Target, a bacterial peptide deformylase: MAMREIKIYGDPILREKTCLVREITPRTKELIKDMAETMYGSKGVGLAANQIGVDAQIMTVDVGRGLLVLVNPRVLSSFGEESAEEGCLSLPDIRVGVRRAAKVKVEGLNEEGKEVEIEAEGLLARAIQHEIDHLNGILITDRISLARRHLLSSHLKKLEGSSKSLPERR

Starting binder, a nanobody (VHH): QLQLVESGGGLVQAGGSLRLSCTASGSSYNMGWFRQGPGKEREFVAYILVSIDFTYYADSVKGRFTISRDNAKNTLYLQMNSLKSEDTAVYYCAAGGLYKSEYAVWGKGTRVTVSS

The predicted pose of the binder on its target:
């Protein structure tokens, strides 16, 4: 039972491109287990390792069809476009409309270090793209208009000011 | 070609127990149980990823159901305790293809009826 602290907007780890994983070790597998427990315990549909302060290209997703683990993920191709509202565990109380590819083909490694290729659409495609953005230091606030971001600026400053030590809000 | 065969369903009194089995013709990383009650959509019950010692349960069954797997026999189990009438459903085993938008392989299902 290893719930990890989720890093909030303003933490530098959320803005850095994460490092490739060179080897799947027992410690890597324990990290992946902790990420899954943190994702489910926080009722999220996805999590990236840098959201829990780990500088590694590891992500988890579950949109109701089972846990997907991707290590060193890369988008091979994408098709179409859809907009939908997204939230983020690292951006409490923020939901914004985000335009993303409707379908993606992604490659990476699974938790055992074996190569996998994923063809995803709908919510799964959206979730995968969201988590890959995190691994590249990109947040959903980077994917909205300047006008929309201006409307959020007070809230974002408040989150940024509290990123060192966060009190429980509820 | 991965094939899944469920067994162990039946009629059981509320408060009783039942153990479902799903035998797979080959290996898979993710395996899980889903169910479809009368007039309802198929819903998630539980799954297991043995490689990282991870299990996950729907809130409605947590504490009552236990998923386990015998990798040597390619068999997935679901121990169902403290059964309720709302657990009445066809239970499906699913495996493989979890990395796609749908599970790649589904079993034919085994019926569980919980009587009051």
């Amino acid at each position: 039972m290893a719930m990890r602290e989720i890093k909030i907007y303003g933490d530098p780890i959320l803005r850095e491109k994460t490092c490739l994983v060179r080897e799947i070790t027992p410690r890597t597998k324990e990290l992946i287990k902790d990420m899954a427990e943190t994702m489910y315990g926080s009722k999220g549909v996805g999590l990236a390792a840098n959201q829990i302060g780990v500088d590694a290209q590891i992500m988890t997703v579950d949109v109701g069809r089972g846990l997907l683990v991707l290590v060193n993920p890369r988008v091979l191709s994408s098709f179409g476009e859809e907009s939908a509202e997204e939230g983020c565990l690292s951006l409490p109380d923020i939901r914004v409309g985000v335009r993303r590819a409707a379908k993606v083909k992604v490659e990476g490694l699974n938790e055992e270090g074996k190569e996998v290729e994923i063809e995803a659409e709908g919510l799964l495609a959206r979730a995968i793209q969201h988590e890959i953005d995190h691994l590249n230091g990109i947040l959903i606030t980077d994917r909205i208009s300047l006008a929309r971001r201006h409307l959020l600026s007070s809230h974002l400053k408040k989150l940024e000011g509290s990123s060192k030590s966060l009190p429980e809000r509820r | 070609q991965l094939q899944l065969v469920e067994s162990g369903g039946g009629l059981v009194q509320a408060g009783g127990s039942l153990r479902l089995s799903c035998t797979a013709s080959g290996s898979s990383y993710n395996m899980g149980w889903f169910r479809q009650g009368p007039g309802k959509e198929r819903e998630f019950v539980a799954y297991i990823l043995v490689s990282i010692d991870f299990t996950y349960y729907a809130d409605s069954v947590k504490g009552r159901f236990t998923i386990s797997r015998d990798n040597a026999k390619n068999t997935l189990y679901l121990q169902m305790n403290s059964l309720k009438s709302e657990d009445t459903a066809v239970y499906y085993c699913a495996a493989g293809g979890l990395y796609k938008s749908e599970y790649a392989v589904w079993g034919k299902g085994t019926r569980v009826t919980v009587s009051s």

The site ran from a target helix carrying K29, K33, A36 and Y40, across the R65–L67 loop, to a hydrophobic strand surface formed by L68, V116 and I118, with the acidic loop residues E111 and E112 alongside. Residues are numbered sequentially along each chain, not by an antibody scheme. All structures and effects here came from a prediction model, and real binding may differ. Each step was made on the parent, meaning the best design up to that point.

Step 1 combined Y29T and Y103K. Binder Y29 had packed against and hydrogen-bonded to target E112 and K114, while Y103 had no steady contact. The variant's predicted affinity for the target increased, and it became the parent. T29 only grazed target E111 and E112, and K103 stayed off the interface. Elsewhere, binder S51 gained packing on target E111, and binder Y99 a hydrogen bond to the target V69 backbone, although binder K100 came near the like charge of target K105. Removing a bulky ring may have let the binder settle better, but neither mutation was tried alone.

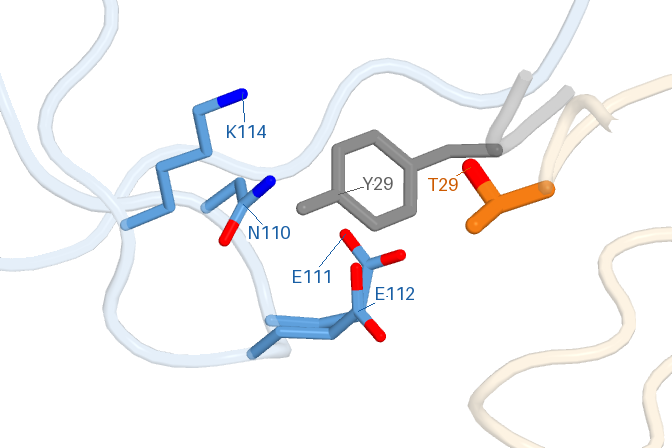
Y29T beside target E111, E112 and K114, with the old side chain gray, the new one orange and target residues blue. Each close-up shows one of several predicted models, with close polar atoms joined by dashes; a bond that most other predictions lack is treated as absent in the text.

Step 2 paired S51I with L98F. Binder S51 had hydrogen-bonded to target E111 and touched E112, and L98 had rested on target R65 and G66. In the model, the pair appeared to impair binding. I51 reached target K29 but lacked the hydrogen bond. F98 spread onto target L68, while binder Y99 lost both L68 and its bond to the V69 backbone, suggesting that the new ring crowded its neighbor.

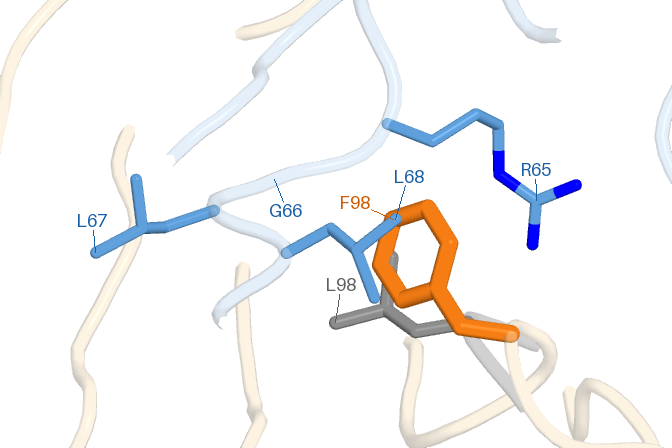
L98F beside target R65, G66, L67 and L68.

Step 3 made Y47F and F54S. Binder Y47 had lain on target G66 and L67, hydrogen-bonding to the L67 backbone, and F54 had covered target A36, E37, Y40 and L67. Relative to the parent, the predicted interaction was far weaker. The binder could not be placed with confidence. Losing a bonding hydroxyl at 47, hydrophobic cover at 54, or both could have been responsible.

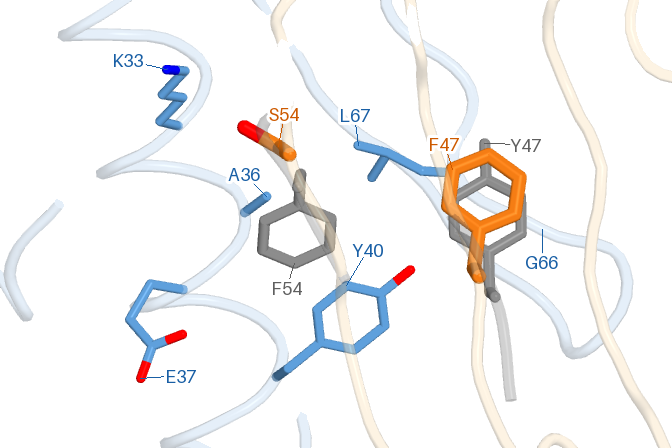
F54S and Y47F with target A36, E37, Y40, G66 and L67.

Step 4 made L98I alone, changing the leucine that lay on target R65 and G66. With this mutation, modelled binding was essentially untouched, and the parent was retained. I98 traded target R65 for L68, binder Y99 picked up target N110, and binder F54 lost target L67. These small gains and losses plausibly cancelled.

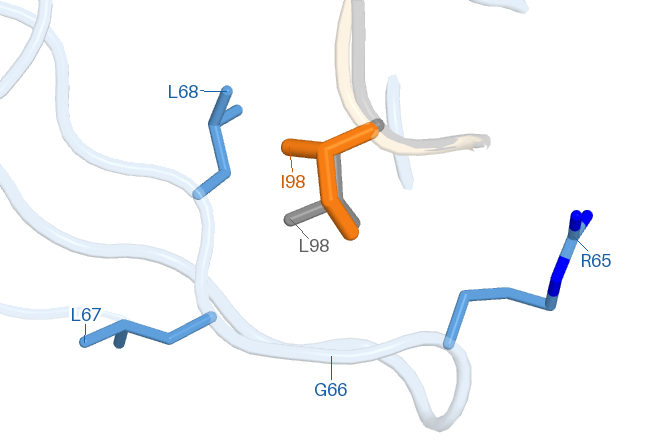
L98I beside target R65, G66 and L68.

Step 5 combined S51D and L98G, at the serine bonded to target E111 and the leucine on target R65 and G66. The variant lost a great deal of predicted affinity. No reliable pose emerged. Aspartate would bring negative charge toward two target glutamates, and glycine would remove packing and loosen the binder's loop, so either could have hurt.

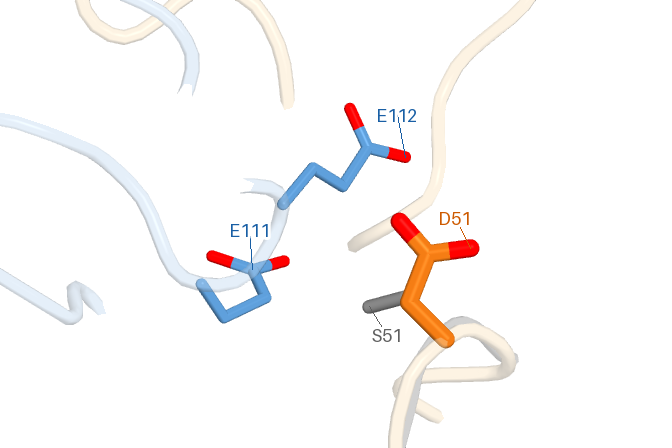
S51D beside target E111 and E112.

Step 6 paired S51V with Y99I. Binder S51 had bonded to target E111, while Y99 had packed on target L68, V116 and I118 and bonded to the V69 backbone. The variant's computed affinity decreased sharply. Its position on the target was uncertain. Neither new side chain can form a hydrogen bond, so two polar anchors were probably lost together.

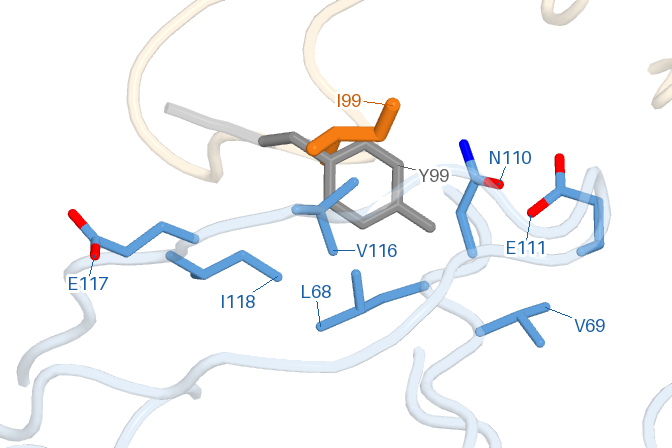
Y99I among target L68, V69, V116 and I118.

Step 7 made S51N and D53S. Near the bond from binder S51 to target E111, D53 had held target K33 through a salt bridge and a backbone hydrogen bond. The mutations appeared to impair predicted binding severely. The model found no dependable arrangement. Serine cannot supply the charge that paired with K33, and asparagine may have been too long for the place of S51.

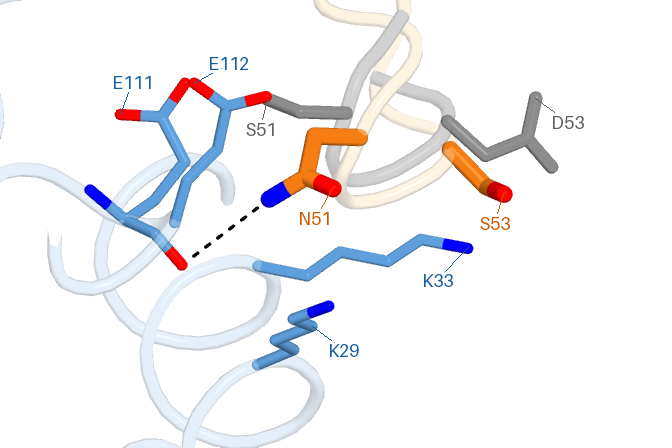
S51N and D53S with target K29, K33, E111 and E112.

Step 8 combined D53R and Y99F, altering the aspartate paired with target K33 and the tyrosine bonded to target V69. Compared with the parent, the modelled interaction became much weaker. There was no trustworthy pose to inspect. Arginine would be expected to repel K33, and phenylalanine keeps the ring but lacks the hydroxyl. Their effects could not be separated.

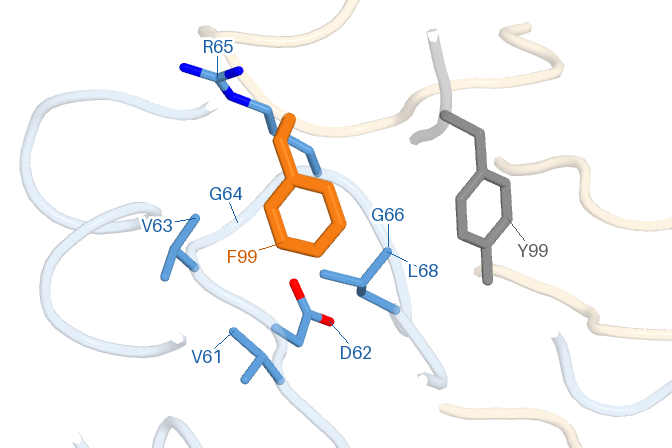
Y99F, with the variant laid onto the parent's pose, shown with target residues V61 to G66 and L68.

Step 9 made Y47V alone, replacing the tyrosine that lay along target G66 and L67 and bonded to the L67 backbone. The prediction was that this mutation would compromise binding. V47 had no steady contact with the target. Binder N30 and Y56 gained hydrogen bonds to the backbones of target L67 and Y40, respectively, but binder S51 and K100 lost packing on target E111 and E117. Valine was probably too short to reach the loop, and the new bonds apparently did not compensate.

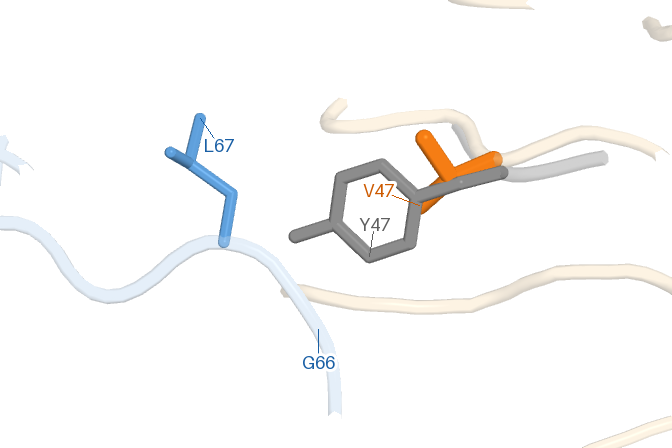
Y47V beside target G66 and L67.

Step 10 paired S51K with Y99V, at the residues hydrogen-bonded to target E111 and V69. This variant was predicted to lose much of its affinity. It could not be positioned reliably. Lysine might seem suited to the target's acidic loop, but either it fitted poorly or any benefit was outweighed by losing the reach and hydroxyl of Y99.

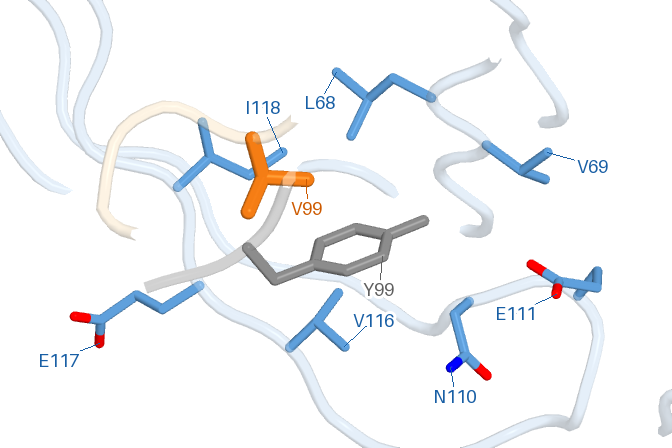
Y99V, with the variant laid onto the parent's pose, among target L68, V69, V116 and I118.

Step 11 made S28A and L98S. Binder S28 had no regular partner, whereas L98 had packed on target R65 and G66. The variant's expected affinity fell steeply. Its contacts could not be read with confidence. A small polar residue at 98 was the likelier cause, echoing the glycine variant, although S28A might have altered the shape of its own loop.

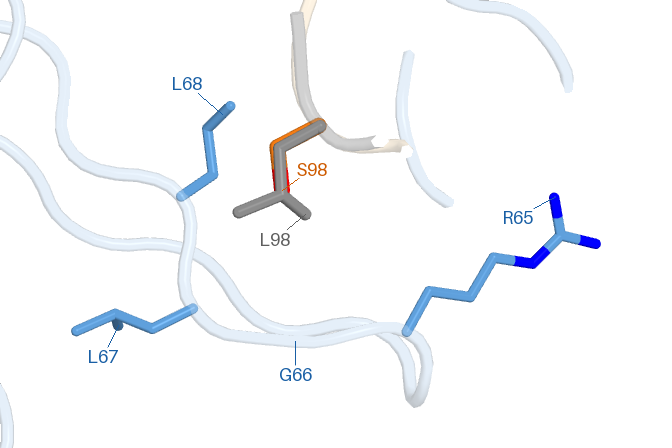
L98S beside target R65, G66, L67 and L68.

Step 12 combined Y56R and Y99L. Binder Y56 had leaned on target Y40, and Y99 had spanned target L68, V116 and I118 while bonding to V69. The pair appeared to impair binding in the model. R56 still touched Y40, but L99 kept only I118, and a salt bridge from binder D59 to target K43 disappeared. Leucine seemed to preserve only part of the tyrosine's role, though R56 may also have contributed.

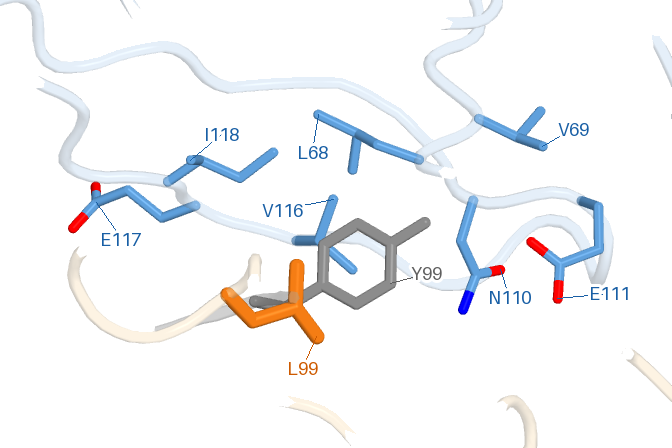
Y99L among target L68, V69, V116 and I118.

Step 13 paired L98I with A104L. Binder L98 had sat on target R65 and G66, and A104 had made no lasting contact. Relative to the parent, the predicted interaction was stronger, and both mutations were carried forward. I98 again packed on target G66 and L68, and binder Y99 gained target N110, but this time binder F54 kept target L67. Since L98I alone had been neutral, A104L apparently made the difference in this background. L104 had no steady target contact, so its effect was presumably indirect, perhaps through the conformation of the binder's loop.

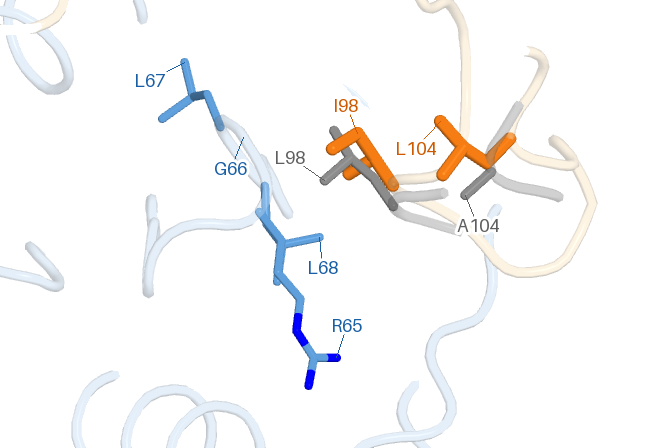
L98I and A104L, shown with target R65, G66, L67 and L68.

Step 14 made G97F, at a binder glycine with no consistent target contact. With this mutation, binding was expected to be badly compromised. F97 reached target V116, but the pose shifted. Binder Y99 picked up target R65 and the G66 backbone, while binder S51, F54 and I98 lost packing on target E111, E37 and L68, respectively. The small size or backbone freedom of glycine probably allowed the parent's fit.

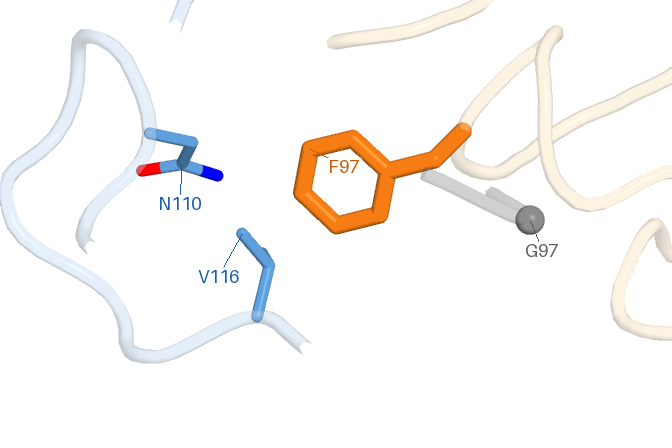
G97F, with the parent laid onto the new pose, near target N110 and V116.

Step 15 made F54V, replacing the ring that covered target A36, E37, Y40 and L67. The variant gained predicted affinity and became the parent. V54 packed on target K33 and A36, while binder I52 lost its packing on K33 and binder Y99 lost target I118. The contacts alone did not explain the gain. A compact hydrophobic side chain may simply have sat more comfortably against the helix.

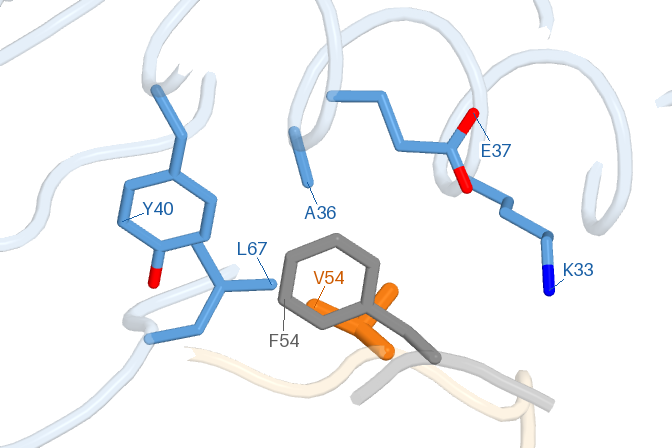
F54V against target K33, A36, E37, Y40 and L67.

Step 16 combined Y47L and V54W. Binder Y47 had engaged target G66 and L67, and V54 had touched target K33 and A36. The variant's predicted affinity decreased greatly. L47 only brushed target Y40, G66 and L67. W54 made broad contact with target K33, A36, Y40 and L67, and binder I52 gained contacts with K33, but binder D53 lost both its salt bridge and its backbone bond to that lysine. The large indole may have disturbed this pairing, on top of the likely cost of removing Y47.

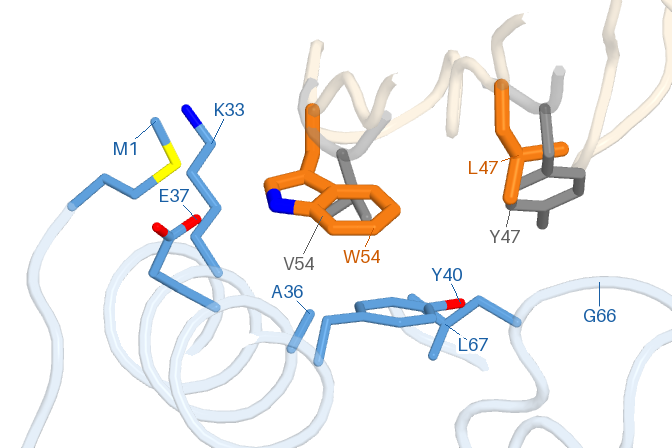
V54W and Y47L with target K33, A36, Y40, G66 and L67.

Step 17 paired Y56A with Y99Q. Binder Y56 had packed on target Y40, and Y99 had touched target L68, N110 and V116 and bonded to the V69 backbone. The mutations appeared to impair modelled binding heavily. No convincing pose was found. Glutamine can form hydrogen bonds, but removing both aromatic rings probably left too little packing surface.

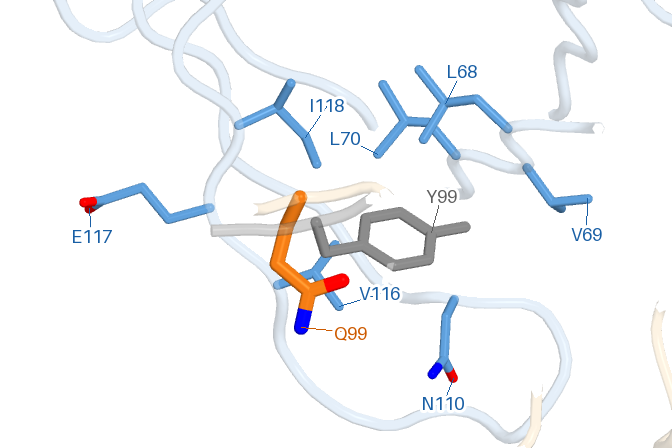
Y99Q among target L68, V69, N110 and V116.

The best design overall came from step 15 and carried Y29T, F54V, L98I, Y103K and A104L. It was predicted to bind far better than the starting nanobody, with moderate confidence in the modelled interface.

Final sequence: QLQLVESGGGLVQAGGSLRLSCTASGSSTNMGWFRQGPGKEREFVAYILVSIDVTYYADSVKGRFTISRDNAKNTLYLQMNSLKSEDTAVYYCAAGGIYKSEKLVWGKGTRVTVSS

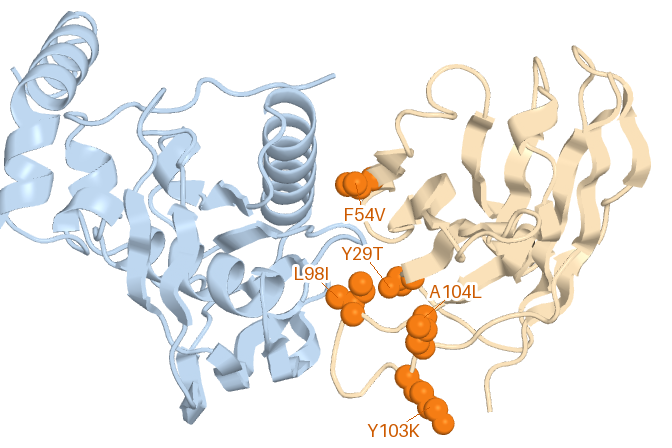
The whole final complex, with the target pale blue, the binder pale orange and the side chains that differ from the start as orange spheres.

The predictions favored a binder with tyrosines at 47 and 99, each combining ring packing with a hydrogen bond to the target backbone, at L67 and V69 respectively. They also favored a small hydrogen-bonding serine at 51 facing target E111, an acidic residue at 53 facing target K33, and tyrosine at 56 on target Y40. Positions 51, 53, 56 and 99 were changed only in double mutants, so their individual requirements remained inferences. Binder L49 and I52 added packing on target E111, and binder K100 formed salt bridges with target E117 and E119, but these positions were never varied.

Moderately sized aliphatic residues suited the other main contacts in the model: valine at 54 against the target helix, and isoleucine or leucine at 98 beside target G66. Glycine was preferred at 97, and the largely noncontacting T29 and K103, taken together, and L104 alongside I98 were also favored. The predictions argued against shortening either anchoring tyrosine, removing the negative charge at 53, putting a very small or aromatic residue at 98, or adding a bulky ring at 54 or 97, where new contacts came with the loss of existing ones.